Engineer: The target is large ribosomal subunit protein uL10 from Betaproteobacteria: MSLNLEQKKAVVAEVSEQVAQAQAIVLAEYRGIEVGDMTKLRAEARKSGVYLRVLKNTLVRRAVDGTQFSGLANDMVGPLVFGISADPVAAAKVLNNFAKANDKFVIKAGALPGKVLDAKGVQSLATLPSREELLAKLLGTMQAPVAQFVRTLNEVPTKFARGLAAVRDQKQAA

The starting binder is an 80-residue minibinder: DDEDEEREIYAIVMLVAILQIIKALVEAIKNSDDKESKRTVRRQARIALRLIEIMKKTFGLDDRIVRVFKRAIEEFERAV

Where does it sit?

Analyst: Its three helices meet a largely hydrophobic target surface, from Leu112 and Lys115 past Leu134 to Phe149 and Phe160. All structures and binding outcomes here are computed, not measured.

Engineer: Could Leu25Ile with Phe59Tyr boost the binder's affinity?

Analyst: No, predicted binding stays level. Binder Ile25 keeps target Phe160 and adds Leu164, while the more polar Tyr59 gives up target Leu138 and only grazes Thr141.

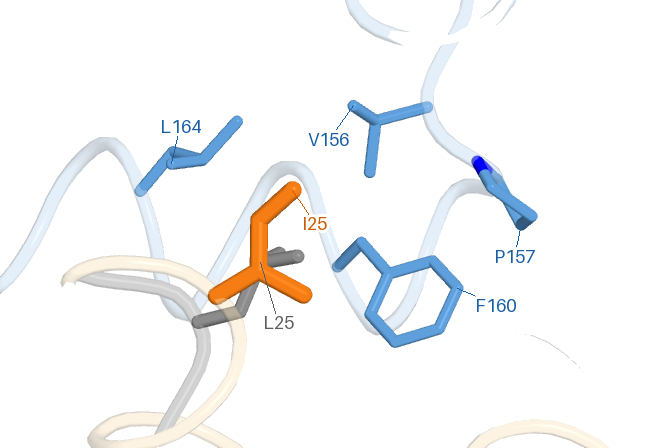
Leu25Ile near target Phe160 and Leu164, with the old side chain gray, the new orange and target residues blue. Only one of the repeated predictions is pictured each time, with dashes for its possible hydrogen bonds; the discussion ignores those that don't recur across predictions.

Engineer: Do Leu25Tyr and Gln44Phe improve binding?

Analyst: No, it is predicted to be neither better nor worse. Binder Tyr25 adds target Val156, and Phe44 spreads from Val156 onto Phe149, Thr152 and Leu153. Lost contacts at binder Met14, Ile21 and Val41 may offset this.

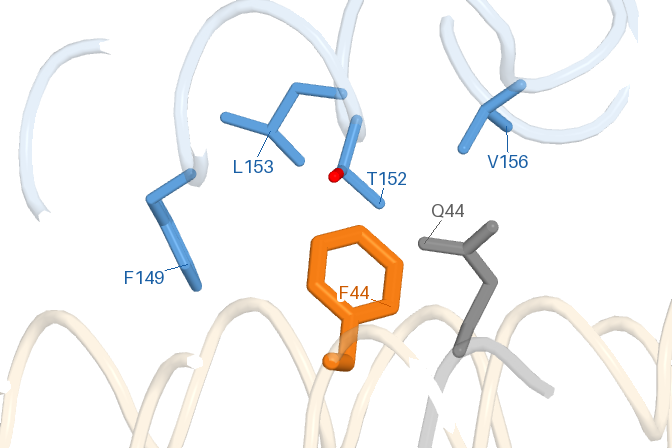
Gln44Phe beside target Phe149, Thr152, Leu153 and Val156.

Engineer: Do Glu8Pro, Met14Glu and Ile29Phe compromise binding relative to the running best?

Analyst: Yes, severely in the prediction, with no reliable placement. Proline removes a salt bridge to target Lys115 and may distort the first helix. Glu14 brings charge where methionine met target Leu134, Leu135 and Leu138, and Phe29 enlarges a residue touching target Phe160.

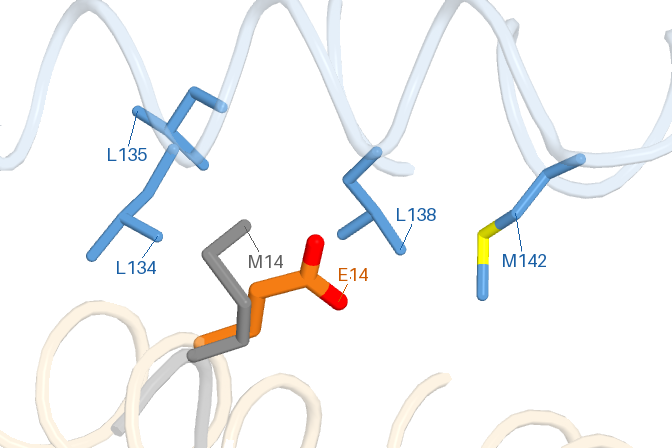
Met14Glu, overlaid on the earlier pose, near target Leu134, Leu135 and Leu138.

Engineer: Label the Leu25Lys, Ser37Asn, Gln44Glu variant as gain, loss or neutral.

Analyst: A predicted loss. The binder shifts, and these positions lose their hold on target Phe160 and Val156. Charged side chains probably suit that nonpolar patch poorly.

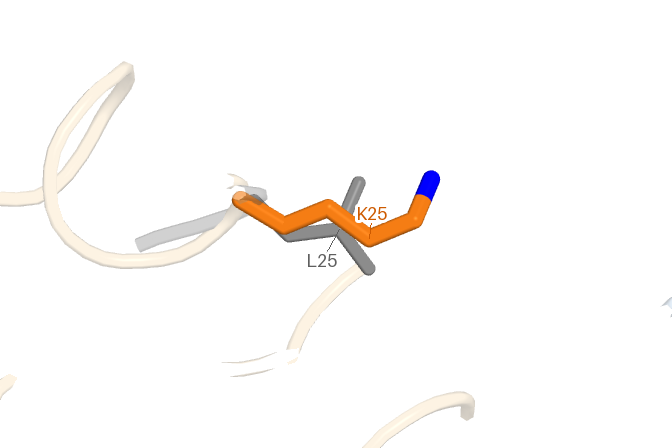
Leu25Lys, with the old binder overlaid on the new pose and no target residue close enough to draw.

Engineer: Tell me if Glu5Lys, Glu6Ile and Met55Asp compromise binding.

Analyst: Yes, predicted binding falls sharply, and the docking becomes uncertain. Binder Lys5 replaces a salt bridge to target Lys115 with likely repulsion. Glu6 and Met55 only skimmed the target, though aspartate could destabilize the second helix.

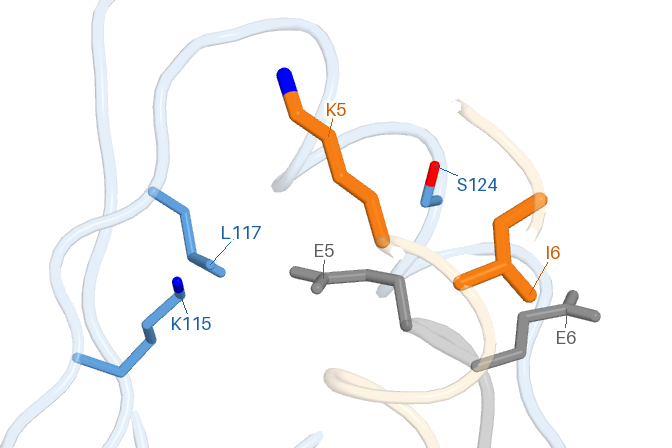
Glu5Lys and Glu6Ile near target Lys115, Leu117 and Ser124.

Engineer: Is the binder worse after Ala17Ile, Ala28Glu and Gln44Ala?

Analyst: No, it is predicted to bind better and becomes the running best. In a shifted pose, binder Ile17 trades target Arg131 for Leu134 and Leu135, natural hydrophobic partners. Glu28 hydrogen-bonds to the target backbone at Arg162 and Gly163, where alanine only brushed Leu164. Ala44 touches target Thr152 instead of Val156. The credit cannot be divided.

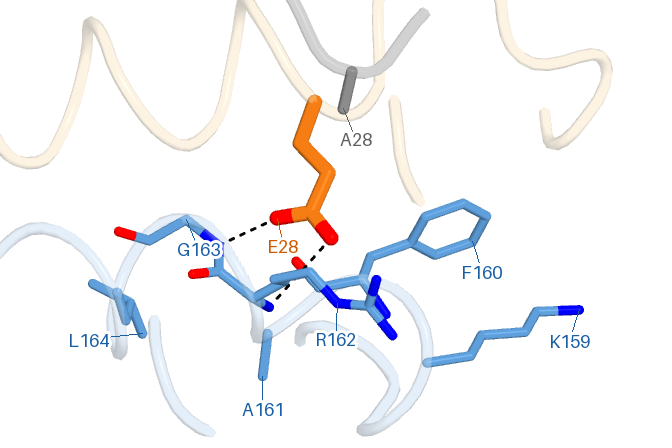
Ala28Glu beside target Phe160, Arg162 and Gly163.

Engineer: Could Ile12Ala, Ile18Val and Leu19Arg boost affinity?

Analyst: No, they likely reduce it greatly, and no dependable pose emerges. Binder Ile12 lay against target Leu112 and Lys115, and Ile18 against Leu138, so shrinking them may leave gaps. Arg19 adds charge where leucine skimmed target Gln23.

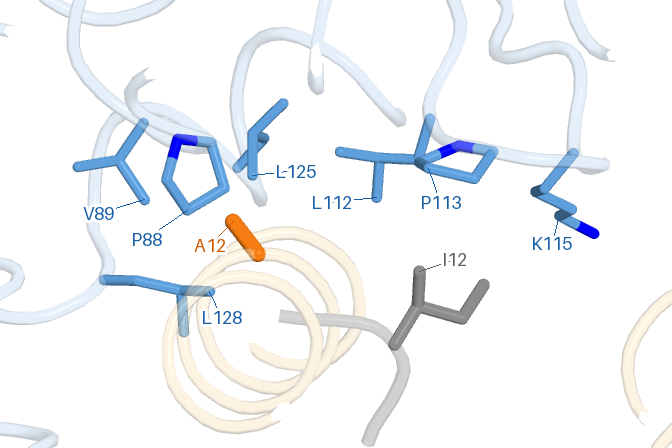
Ile12Ala, overlaid on the earlier pose, near target Leu112, Pro113 and Lys115.

Engineer: Does the Ala24Glu, Val68Ile variant represent an improvement?

Analyst: Yes, a predicted improvement, carried forward as the running best. Binder position 24 exchanges contact with target Gly163 for a salt bridge to Arg131 and contact with Phe160. The larger Ile68 keeps target Gln68 and reaches Pro113. Either or both may help.

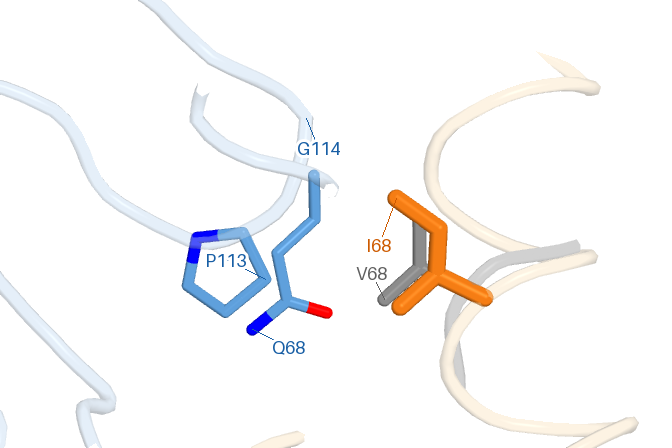
Val68Ile beside target Gln68, Pro113 and Gly114.

Engineer: Do Glu5Gln, Ile29Val and Thr40Ile compromise binding?

Analyst: No, the variant matches the running best in the prediction. Binder position 5 remains marginal, Val29 picks up target Phe160, and Ile40 meets the same target Thr152, Glu155 and Val156 as threonine did.

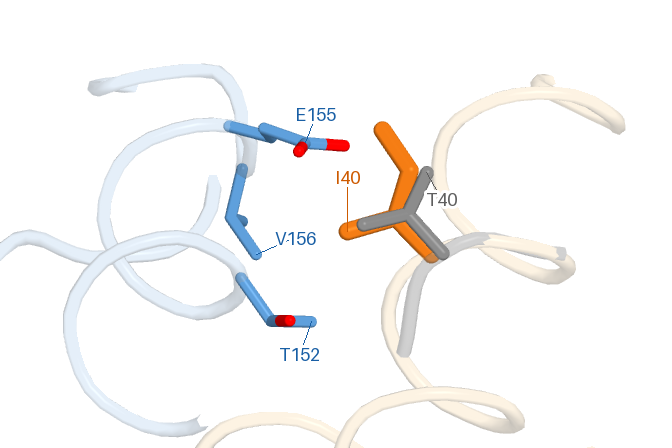
Thr40Ile against target Thr152, Glu155 and Val156.

Engineer: How would you label Ile12Pro, Glu24Lys and Phe69Tyr?

Analyst: A large predicted loss. Binder Pro12 loses target Lys115, nearly leaves Leu112 and probably strains the helix. Lys24 forfeits the salt bridge to target Arg131. Tyr69 gains a hydrogen bond to the target's Pro113 backbone, apparently too little to compensate.

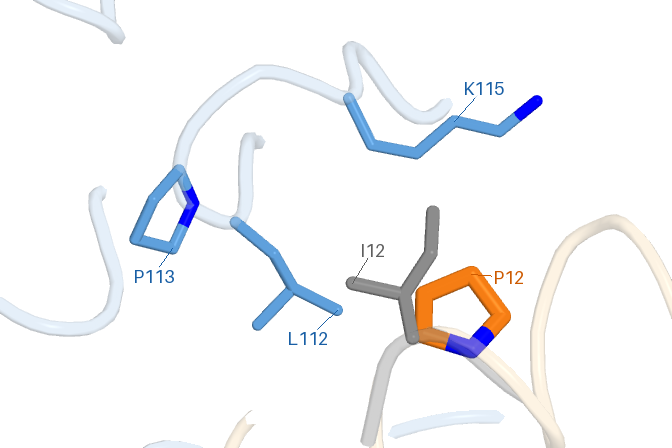
Ile12Pro near target Leu112, Pro113 and Lys115.

Engineer: Tell me if Glu6Ala and Ile47Leu compromise binding.

Analyst: No, predicted binding is intact. Binder position 6 hardly reaches target Ser124 either way, and Leu47, similar in bulk to isoleucine, keeps target Gln148, Phe149 and Thr152.

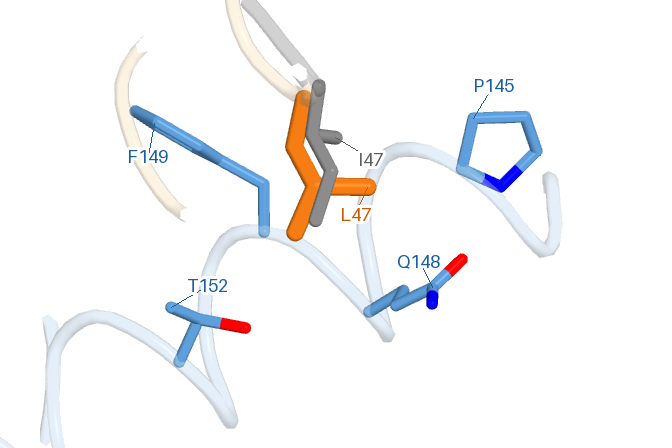
Ile47Leu beside target Gln148, Phe149 and Thr152.

Engineer: Is binding worse after Glu5Gln, Thr40Ile and Met55Phe?

Analyst: No, it is expected to be about the same. Binder Gln5 is again peripheral and Ile40 keeps threonine's partners. Phe55 only brushes target Leu138, where methionine had no lasting contact.

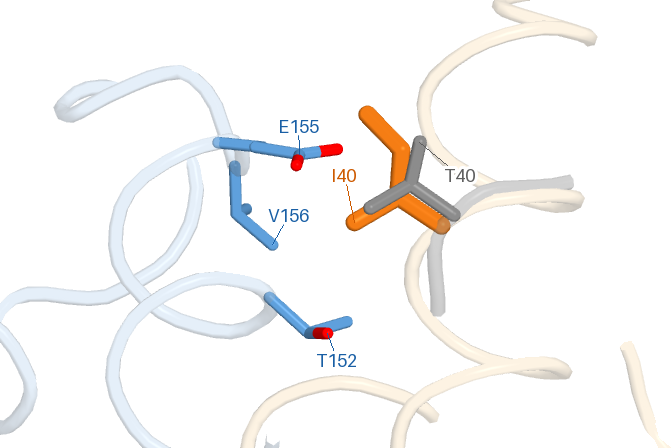
Thr40Ile with target Thr152, Glu155 and Val156.

Engineer: Could Ile17Ala with Ile21Ala boost affinity?

Analyst: No, the pair likely reduces it. Binder Ala17 keeps target Leu135 but swaps Leu134 for Arg131. Ala21 retains target Phe149 and loses Leu135, Leu153 and Phe160. This hydrophobic surface seems to need bulk at one or both positions.

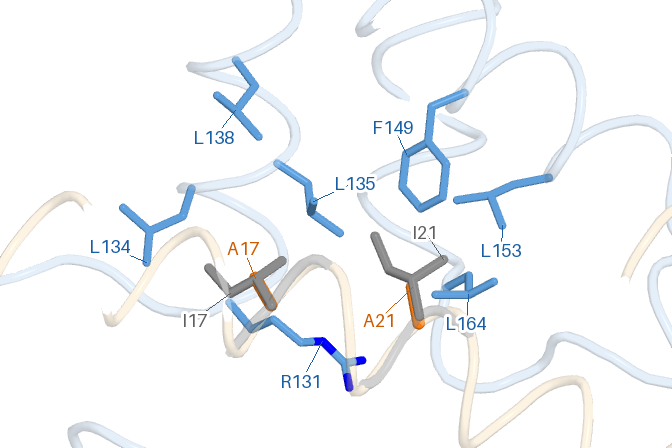
Ile17Ala and Ile21Ala near target Arg131, Leu134, Leu135, Phe149 and Leu153.

Engineer: Are Val16Ala and Thr40Arg an improvement?

Analyst: No, predicted binding is about unchanged. Binder Ala16 loses target Pro113 but keeps Gln23 and Pro88. Arg40 trades target Thr152 and Val156 for a hydrogen bond to the Glu155 backbone.

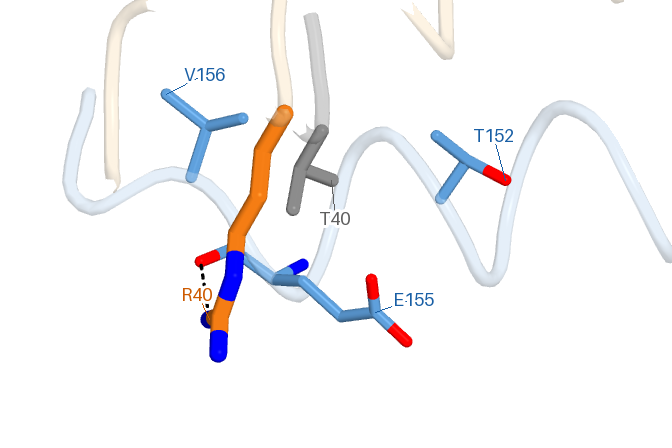
Thr40Arg near target Thr152, Glu155 and Val156.

Engineer: Do Glu8Gln, Leu25Thr and Glu28Ala compromise binding?

Analyst: No, they are predicted to match the running best. Binder Gln8 replaces the salt bridge to target Lys115 with a hydrogen bond, and Thr25 moves from target Leu153 and Phe160 to Val156. Ala28 touches target Phe160 but loses glutamate's hydrogen bonds, which in the running best go to Thr158 and the Lys159 backbone. Those bonds therefore look dispensable.

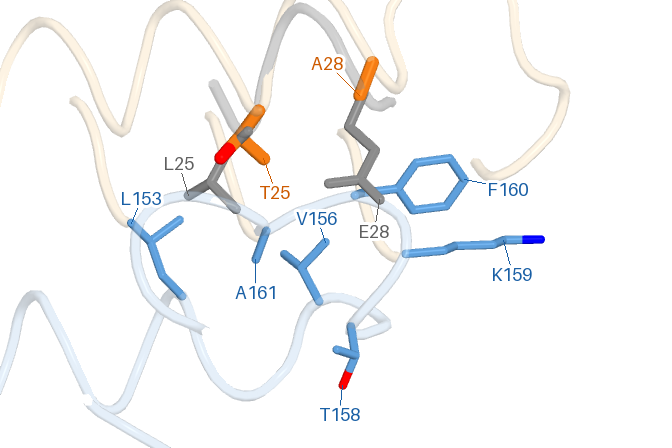
Leu25Thr and Glu28Ala near target Leu153, Val156, Thr158 and Phe160.

Engineer: Which design is best overall?

Analyst: The one carrying Ala17Ile, Ala24Glu, Ala28Glu, Gln44Ala and Val68Ile, with a confidently modelled interface and far better predicted binding than the start: DDEDEEREIYAIVMLVIILQIIKELVEEIKNSDDKESKRTVRRAARIALRLIEIMKKTFGLDDRIVRIFKRAIEEFERAV

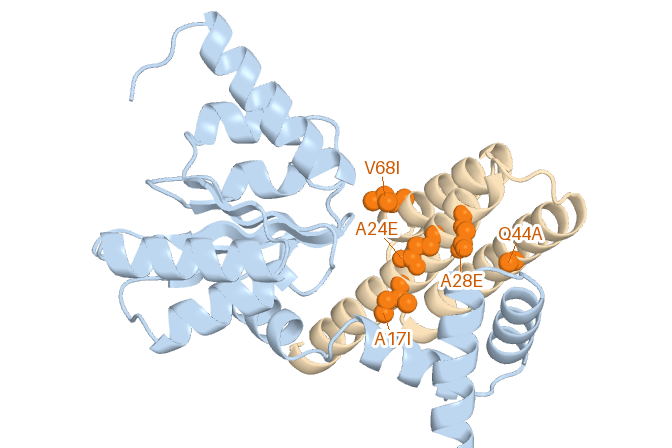
The final complex, target pale blue and binder pale orange, with side chains that differ from the start as orange spheres.

Engineer: What does this target want from a binder?

Analyst: The predictions favor a bulky hydrophobic face on the binder's first helix: Ile12 against target Leu112, Met14 and Ile17 against Leu134, and Ile21 among Leu135, Phe149, Leu153 and Phe160. They also favor an acid at binder position 24, paired with target Arg131. On the other helices, binder Ile47 and Leu51 cover target Phe149, and Ile68 meets Pro113. Binder positions 6, 16, 28 and 40 tolerate change, as does 25 among the uncharged residues tried.

Since substitutions came in groups, the warnings are inferences: avoid proline within the first helix, shrinking its central isoleucines, charge at binder positions 14, 25 and 44, and lysine facing target Lys115 or Arg131.